# Designing a nanobody against a HicB family antitoxin

How can a binder cover a greasy patch without paying too much for the charges around it? Burying nonpolar surface is favorable, but taking water from a charged group is costly unless a polar partner replaces it. This site on the type II toxin-antitoxin system HicB family antitoxin of Aerococcus sanguinicola poses that problem.

Target sequence: MKKLIYPCLIREEDNVYYAEFPDFESCFTDGETFDEAVANAKDLLEGILVVYAKQGKDFPVASRVHGSEEARMVLLEGNLD

Starting nanobody: QVQLQESGGGLVQAGGSLRLSCAASGRTDDIKLMAWFRQTPGKEREFVAAILLKSRSTLYADSVKGRLTISRGNAKNTVSLQMNVLKPDDTAVYYCAAIVITSSGPPEYWGQGTQVTVSS

Computed backbone of the complex, before any changes:
């Protein structure tokens, strides 16, 4: 079974937490707290993986990215049923 | 046990706009995302846009970015697709889909489709 783990970069700006996935074009979300942004990002990751699967597209290879003071990196796992 | 009803299709001139709607009814609590696909004759359905019902995050095909906007409607389990700056290449039957199971294979539920025709 393939692992579907991707880095997610989370930054805070004007009291909003923005989450984005560098491996997927235009794949981002947000939350009012860090934990909400992580939860929304996990939901988004599973959604885009489903969209790729329903189209028969190959999943991208996860990038190596690191966090900074301005953007925390979280590894998120997406599951397909 | 999910029924999808599309509306809003029609004929429009290039550069024009249309708004499609899709209402889901029946056993809707398990729907993870609603999506729009489109199909031209002789081709497979292609992804257009999706919205995750929990987080409201959106996804778009590259071909429609910046021109099409998917959003939740005012009614529960309703989604809309605002289509702006339409091109003749956007001519297709547009299908609403509901996805419950996050595996490969086609979406579990489809609407009947609504024709969008963009004239030059």
């Amino acid at each position: 079974m393939k692992k579907l783990i991707y880095p997610c970069l989370i930054r805070e700006e004007d009291n909003v937490y923005y989450a984005e996935f560098p491996d997927f074009e235009s794949c981002f979300t947000d939350g009012e707290t860090f934990d909400e942004a992580v939860a929304n990002a996990k939901d988004l990751l599973e959604g885009i993986l489903v969209v790729y699967a329903k189209q028969g597209k190959d999943f991208p290879v996860a990038s190596r990215v690191h966090g900074s003071e301005e953007a925390r990196m979280v590894l998120l796992e997406g599951n397909l049923d | 046990q999910v029924q999808l009803q599309e509306s809003g299709g029609g004929l429009v001139q290039a550069g024009g706009s249309l708004r499609l709607s899709c209402a889901a009814s029946g056993r809707t609590d398990d729907i993870k995302l609603m999506a729009w696909f489109r199909q031209t004759p002789g081709k497979e359905r292609e992804f257009v846009a999706a919205i995750l019902l929990k987080s409201r995050s959106t996804l778009y095909a590259d071909s429609v970015k910046g021109r099409l906007t998917i959003s939740r409607g005012n009614a529960k389990n309703t989604v809309s697709l605002q289509m702006n700056v339409l091109k003749p290449d956007d001519t297709a039957v547009y299908y609403c889909a509901a996805i419950v199971i996050t595996s490969s294979g086609p979406p579990e539920y489809w609407g009947q489709g609504t024709q969008v025709t963009v004239s030059s």

A target helix displays the nonpolar Leu44, Gly47, Ile48, Val50 and Val51, bordered by the charged Asp43, Glu46 and Lys54. The target's loop from Glu25 to Thr29 and its last residues, Leu80 and Asp81, lie nearby. The nanobody offers its framework and three variable loops, CDR1, CDR2 and CDR3.

All structures and outcomes here come from computational prediction, and none is measured. Every swap is made in the binder, and each variant is built on and compared with the baseline, the best design so far.

Variant 1. Serine 55 to alanine in CDR2, with threonine 102 to aspartate in CDR3, lowers predicted affinity. In the baseline, Ser55 hydrogen-bonds to target Asp43, while Thr102 touches target Val50 and hydrogen-bonds to Asp81. The variant cannot be placed reliably on the target, so its contacts are unknown. Losing a hydroxyl or bringing two acids together could each hurt. The starting design remains the baseline.

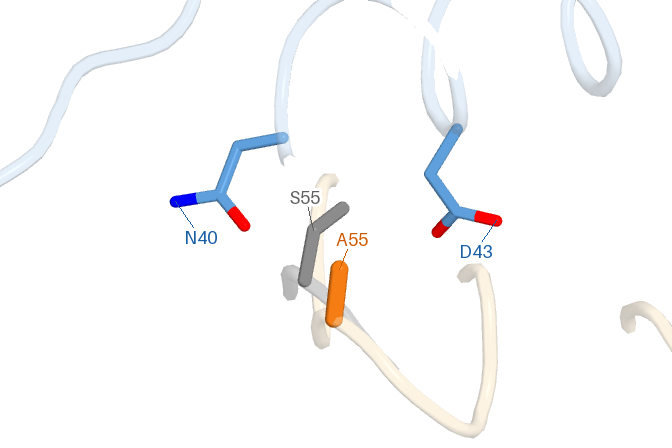
Serine 55 to alanine beside target Asn40 and Asp43, with the old side chain gray, the new one orange and target residues blue. These views use one predicted model apiece and draw its polar contacts as dashes; the text follows the consensus of the predictions, so the two can differ.

Variant 2. Lysine 32 to phenylalanine in CDR1 raises predicted affinity. The lysine has no lasting partner, whereas the ring lies against target Glu46 and Gly47. Glycine leaves a helix's backbone exposed, which probably suits a flat ring. Elsewhere, binder Thr58 gains a backbone hydrogen bond with target Phe28, and binder Leu59 reaches target Cys27 and Val51, although CDR2 gives up some contact with target Asp43 and Leu44. Phe32 is carried forward.

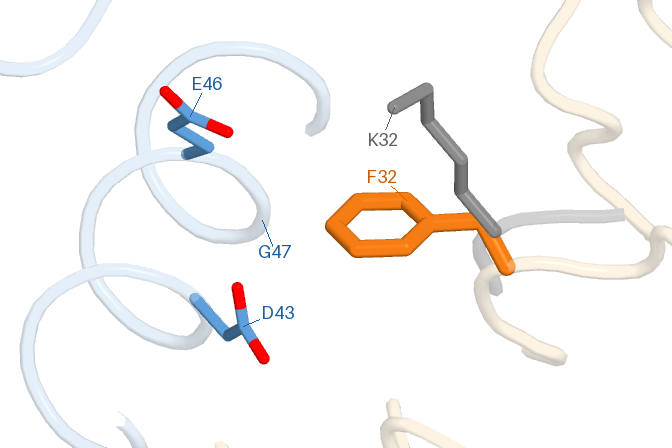
Lysine 32 to phenylalanine, with target Asp43, Glu46 and Gly47.

Variant 3. With alanine 50 to leucine in CDR2, predicted affinity is lower. Alanine only grazes target Val51, and leucine presses against it, but binder Leu59 loses its own contact with that valine. Despite added packing by binder Leu52 and Ser57, the larger side chain seems to compete for space already in use. Ala50 stays.

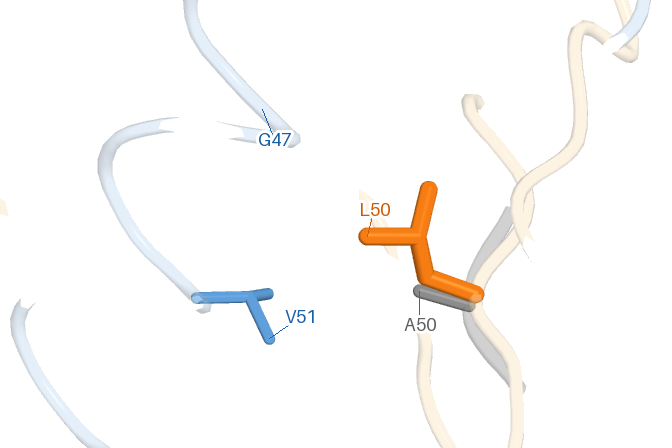
Alanine 50 to leucine, with target Gly47 and Val51.

Variant 4. Serine 57 to glycine in CDR2 gives higher predicted affinity. Serine hydrogen-bonds to target Thr29 and rests on Leu44, while glycine hardly reaches either. In exchange, binder Leu52 recovers target Leu44, and binder Ser55 regains its packing and side-chain hydrogen bond with target Asp43. Removing a side chain may let the loop settle in a way that serves its neighbors. Gly57 joins the baseline.

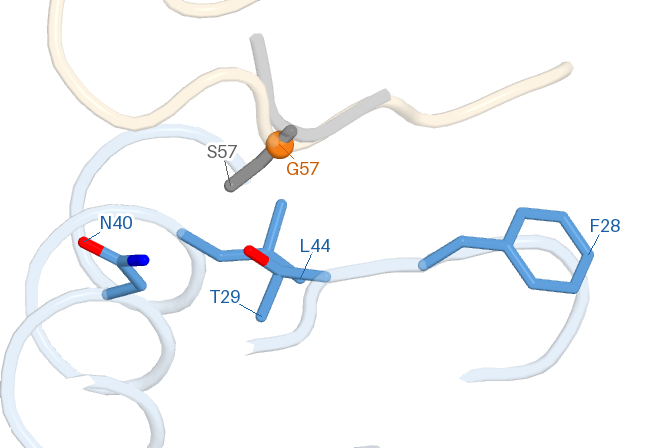
Serine 57 to glycine, with target Phe28, Thr29, Asn40 and Leu44.

Variant 5. Leucine 52 to methionine in CDR2 comes with glutamate 108 to aspartate in CDR3, and predicted affinity rises. Met52 keeps leucine's contacts with target Asp43 and Leu44 and extends to Gly47. Asp108 makes the same salt bridge to target Lys54 as glutamate does. Methionine's longer, flexible chain is a plausible explanation, but neither swap is tested alone. Both are kept.

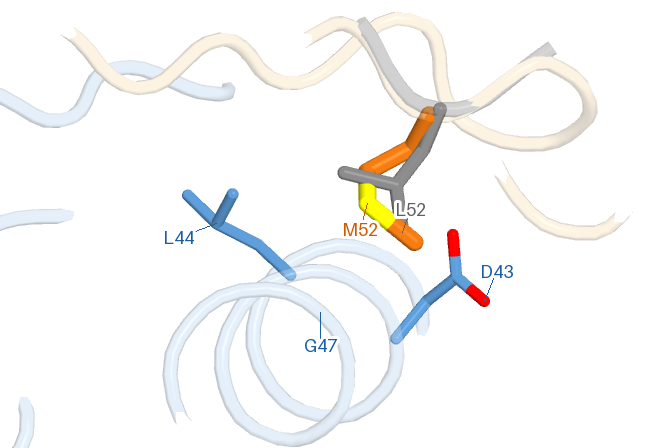
Leucine 52 to methionine, with target Asp43, Leu44 and Gly47.

Variant 6. Proline 106 to threonine in CDR3 leaves predicted affinity about the same. Proline's contact with target Val50 disappears, but the backbone hydrogen bond to target Lys54 survives. The backbone may matter more here than the side chain it carries. The baseline keeps proline.

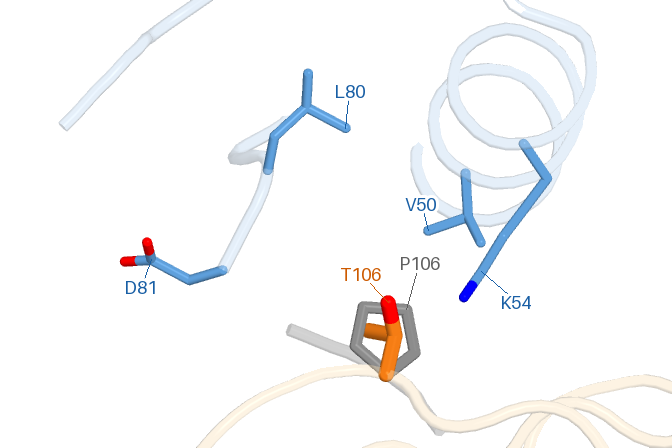
Proline 106 to threonine, with target Val50, Lys54, Leu80 and Asp81.

Variant 7. After isoleucine 101 to leucine in CDR3, predicted affinity is essentially unchanged. Isoleucine makes no consistent contact, and leucine merely brushes target Val50. Moving a branch point at the edge of the interface probably buries little new surface. The swap is not adopted.

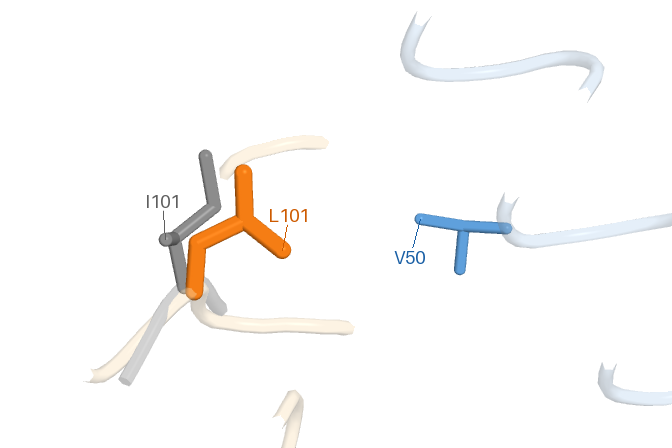
Isoleucine 101 to leucine, with target Val50.

Variant 8. Glycine 57 to serine in CDR2, plus serine 104 to glycine and proline 106 to threonine in CDR3, lowers predicted affinity. Ser57 regains target Thr29 and Leu44, but binder Met52 slips off target Gly47. Position 104 has no stable partner either way, and Thr106 trades packing on target Val50 for further hydrogen bonding to Lys54. Thr106 alone is neutral and variant 4 favors Gly57, so Ser57 is the likeliest cause. None of these swaps is kept.

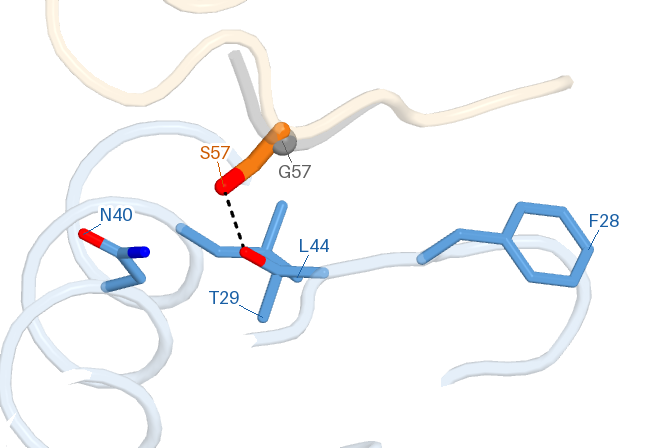
Glycine 57 to serine, with target Phe28, Thr29, Asn40 and Leu44.

Variant 9. Aspartate 29 to serine in CDR1 makes no appreciable difference to predicted affinity. Neither residue holds a contact with the target, so this charge probably lies too far away to matter. The baseline stands.

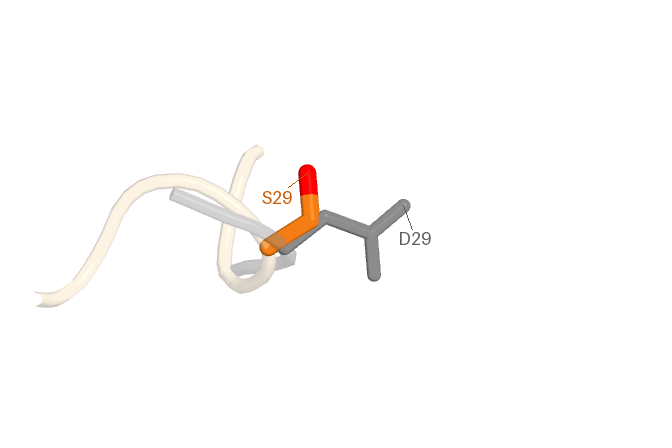
Aspartate 29 to serine, with no target residue close enough to draw.

Variant 10. Leucine 53 to lysine in CDR2, with threonine 102 to isoleucine and serine 104 to tyrosine in CDR3, yields higher predicted affinity. In this baseline none of the old residues engages the target steadily, including Thr102, whose starting contacts have lapsed. Ile102 now sits on target Val50 and forms a backbone hydrogen bond with Asp81, while Tyr104 covers target Ala53 and Leu80. Binder Phe32 also reaches target Val50, and the backbone of binder Gly105 bonds to target Lys54. Lys53 finds no partner, so extra nonpolar burial by CDR3 is the likely gain, though no single swap can claim it. All three are carried forward.

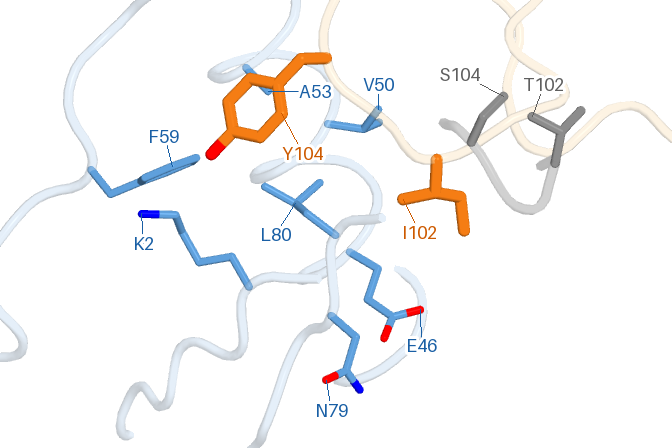
Threonine 102 to isoleucine and serine 104 to tyrosine, with the old binder laid onto the new pose near target Val50, Ala53 and Leu80.

Variant 11. Pairing glycine 57 to threonine in CDR2 with serine 103 to histidine in CDR3 makes predicted affinity far lower. His103 preserves the backbone hydrogen bond to target Lys54. Thr57, like serine, engages target Thr29 and Leu44, and again binder Met52 leaves target Gly47. Binder Leu33 loses that glycine too, and binder Phe32 loses target Val50, while the binder's Leu59, Ile102 and Tyr104 gain contacts. A side chain at 57 may shift the binder on the helix, although histidine could share the blame. Both swaps are dropped.

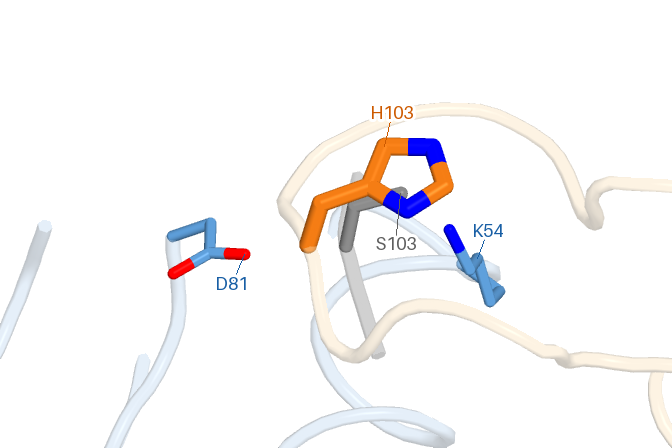
Serine 103 to histidine, with target Lys54 and Asp81.

Variant 12. Isoleucine 99 to tyrosine, isoleucine 102 to lysine and serine 103 to tryptophan, all in CDR3, lower predicted affinity sharply. Tyr99 still meets target Val50 and Lys54. Lys102 keeps the backbone bond with target Asp81 but exchanges packing on Val50 for a salt bridge to Glu46. Trp103 loses the backbone bond to target Lys54 and only skims the surface. A salt bridge competes with water and may not repay those losses, but the effects cannot be separated. The baseline is retained.

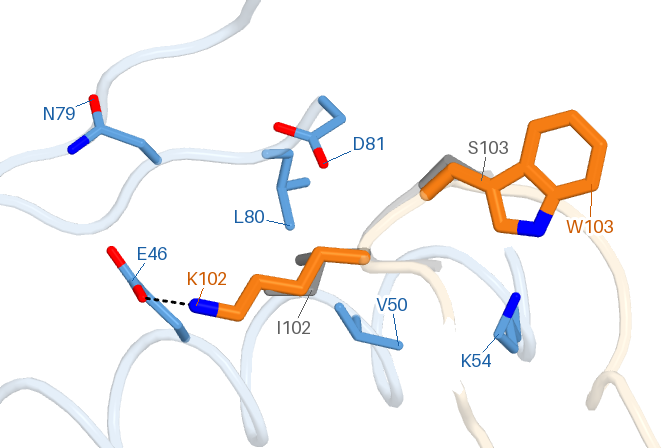
Isoleucine 102 to lysine and serine 103 to tryptophan, with target Glu46, Val50, Lys54 and Asp81.

Variant 13. With serine 55 to tyrosine in CDR2 and glycine 105 to proline in CDR3, predicted affinity is much lower. Tyr55 stays against target Asn40 and Asp43 but no longer hydrogen-bonds to the latter. Pro105 loses glycine's backbone bond to target Lys54. Binder Ile102 comes away from target Val50 and Asp81, and binder Phe32 also leaves that valine. Proline restricts backbone angles and may distort CDR3, though either swap could be costly. New contacts elsewhere, including a salt bridge from binder Arg56 to target Asp30, do not compensate. Neither swap is kept.

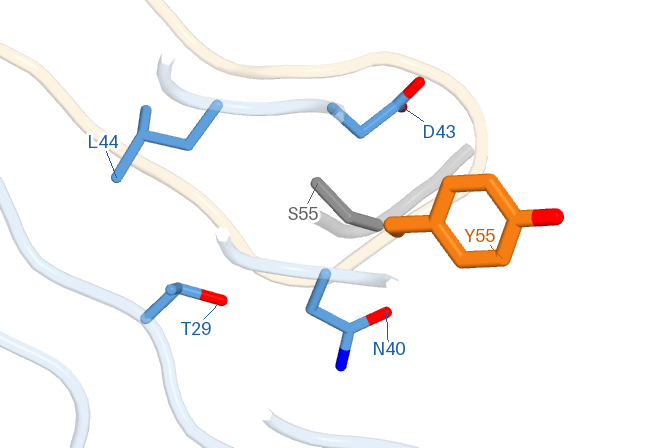
Serine 55 to tyrosine, with target Thr29, Asn40, Asp43 and Leu44.

Variant 14. Methionine 52 to valine in CDR2 accompanies tyrosine 104 to aspartate in CDR3, and predicted affinity falls. The shorter Val52 touches target Asp43 and Leu44 but misses Gly47. Asp104 scarcely meets target Ala53 and Leu80, which tyrosine covers, and binder Phe32 loses target Val50. Both swaps remove nonpolar contact, so both may contribute. Met52 and Tyr104 stay.

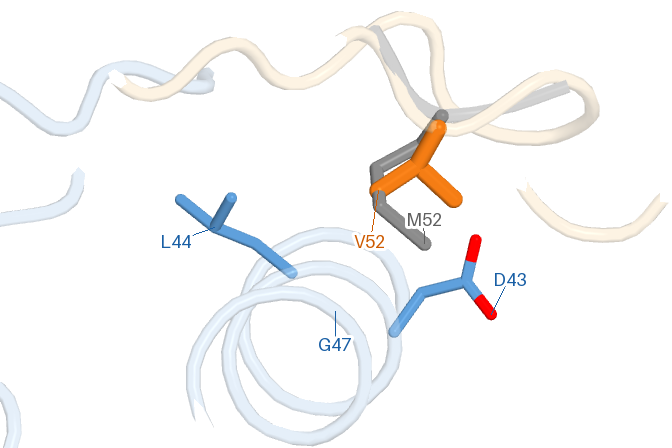
Methionine 52 to valine, with target Asp43, Leu44 and Gly47.

Variant 15. Serine 55 to arginine in CDR2 holds predicted affinity roughly level. Arginine gives up hydrogen bonding to target Asp43, but bonds to Asn40 and extends its packing to Ala39. Neighboring binder Arg56 gains salt bridges to target Asp30 and Glu32 and a backbone bond to Thr29. One polar network appears to substitute for another. The baseline keeps serine.

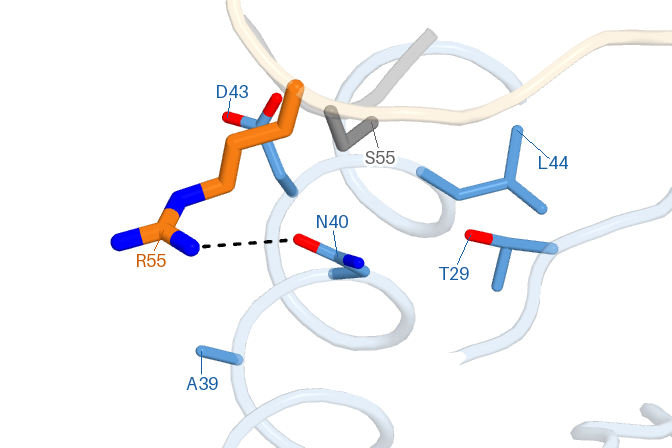
Serine 55 to arginine, with target Ala39, Asn40 and Asp43.

Variant 16. Isoleucine 101 to proline and isoleucine 102 to leucine, both in CDR3, give lower predicted affinity. Position 101 loses its faint touch on the target, and Leu102 holds neither target Val50 nor Asp81. Binder Ser103 loses its bond to target Lys54, and binder Phe32 leaves target Val50. Since leucine at 101 is tolerated in variant 7, proline's rigidity or the altered branching at 102 may be unsettling the loop. Both swaps are discarded.

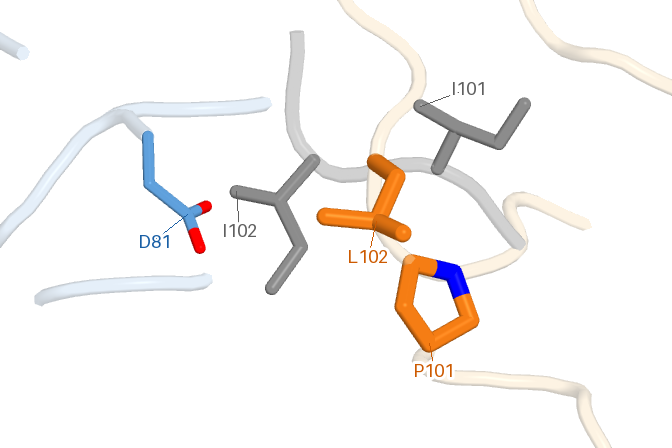
Isoleucine 101 to proline and isoleucine 102 to leucine, with the old binder laid onto the new pose near target Asp81.

Variant 17. Isoleucine 102 to tryptophan in CDR3 lowers predicted affinity. Packing on target Val50 and the backbone bond with Asp81 both vanish, and binder Pro107 parts from target Lys54. Tryptophan is also hydrophobic, so this lone swap suggests that the position selects for shape as well. Ile102 stays.

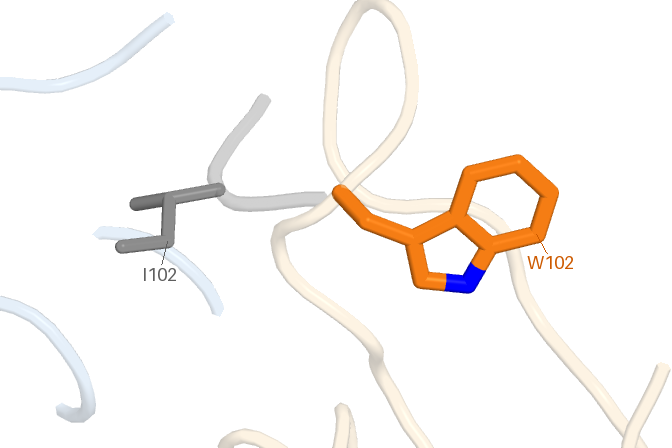
Isoleucine 102 to tryptophan, with the old binder laid onto the new pose and no target residue close enough to draw.

The best design overall is variant 10, with a confidently modelled interface and far higher predicted affinity than the start. It carries the new residues Phe32, Met52, Lys53, Gly57, Ile102, Tyr104 and Asp108.

Final sequence: QVQLQESGGGLVQAGGSLRLSCAASGRTDDIFLMAWFRQTPGKEREFVAAIMKKSRGTLYADSVKGRLTISRGNAKNTVSLQMNVLKPDDTAVYYCAAIVIISYGPPDYWGQGTQVTVSS

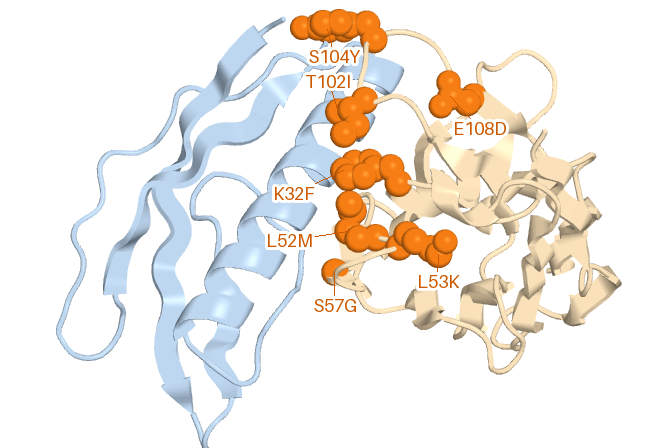
The whole final complex, with the target pale blue, the binder pale orange and side chains that differ from the start as orange spheres.

Against this target, the predictions favor well-fitted nonpolar cover of the helix. Around target Gly47, that means an aromatic ring at binder position 32 and probably a long, flexible methionine at 52, with glycine at 57 and alanine at 50 leaving room. In CDR3 they favor isoleucine at 102 against target Val50 and, on evidence from combined swaps, tyrosine at 104 over target Ala53 and Leu80. The binder's Leu33, Phe47, Leu59 and Ile99 complete the cover.

At the polar rim, the favored design relies mostly on backbone hydrogen bonds. Binder Thr58 and Tyr60 pair with target Phe28 and Ser26, binder Ile102 with target Asp81, and binder Ser103, Gly105 and Pro106 with target Lys54. Binder position 55 accepts serine or arginine, each of which finds a hydrogen-bond partner. The predictions argue against added bulk at binder positions 50 and 57 and against tryptophan at 102. Less certainly, they disfavor charge at 102 or 104, large rings at 55 or 103, and proline at 101 or 105. Above all, they favor new contacts that leave the neighboring packing intact.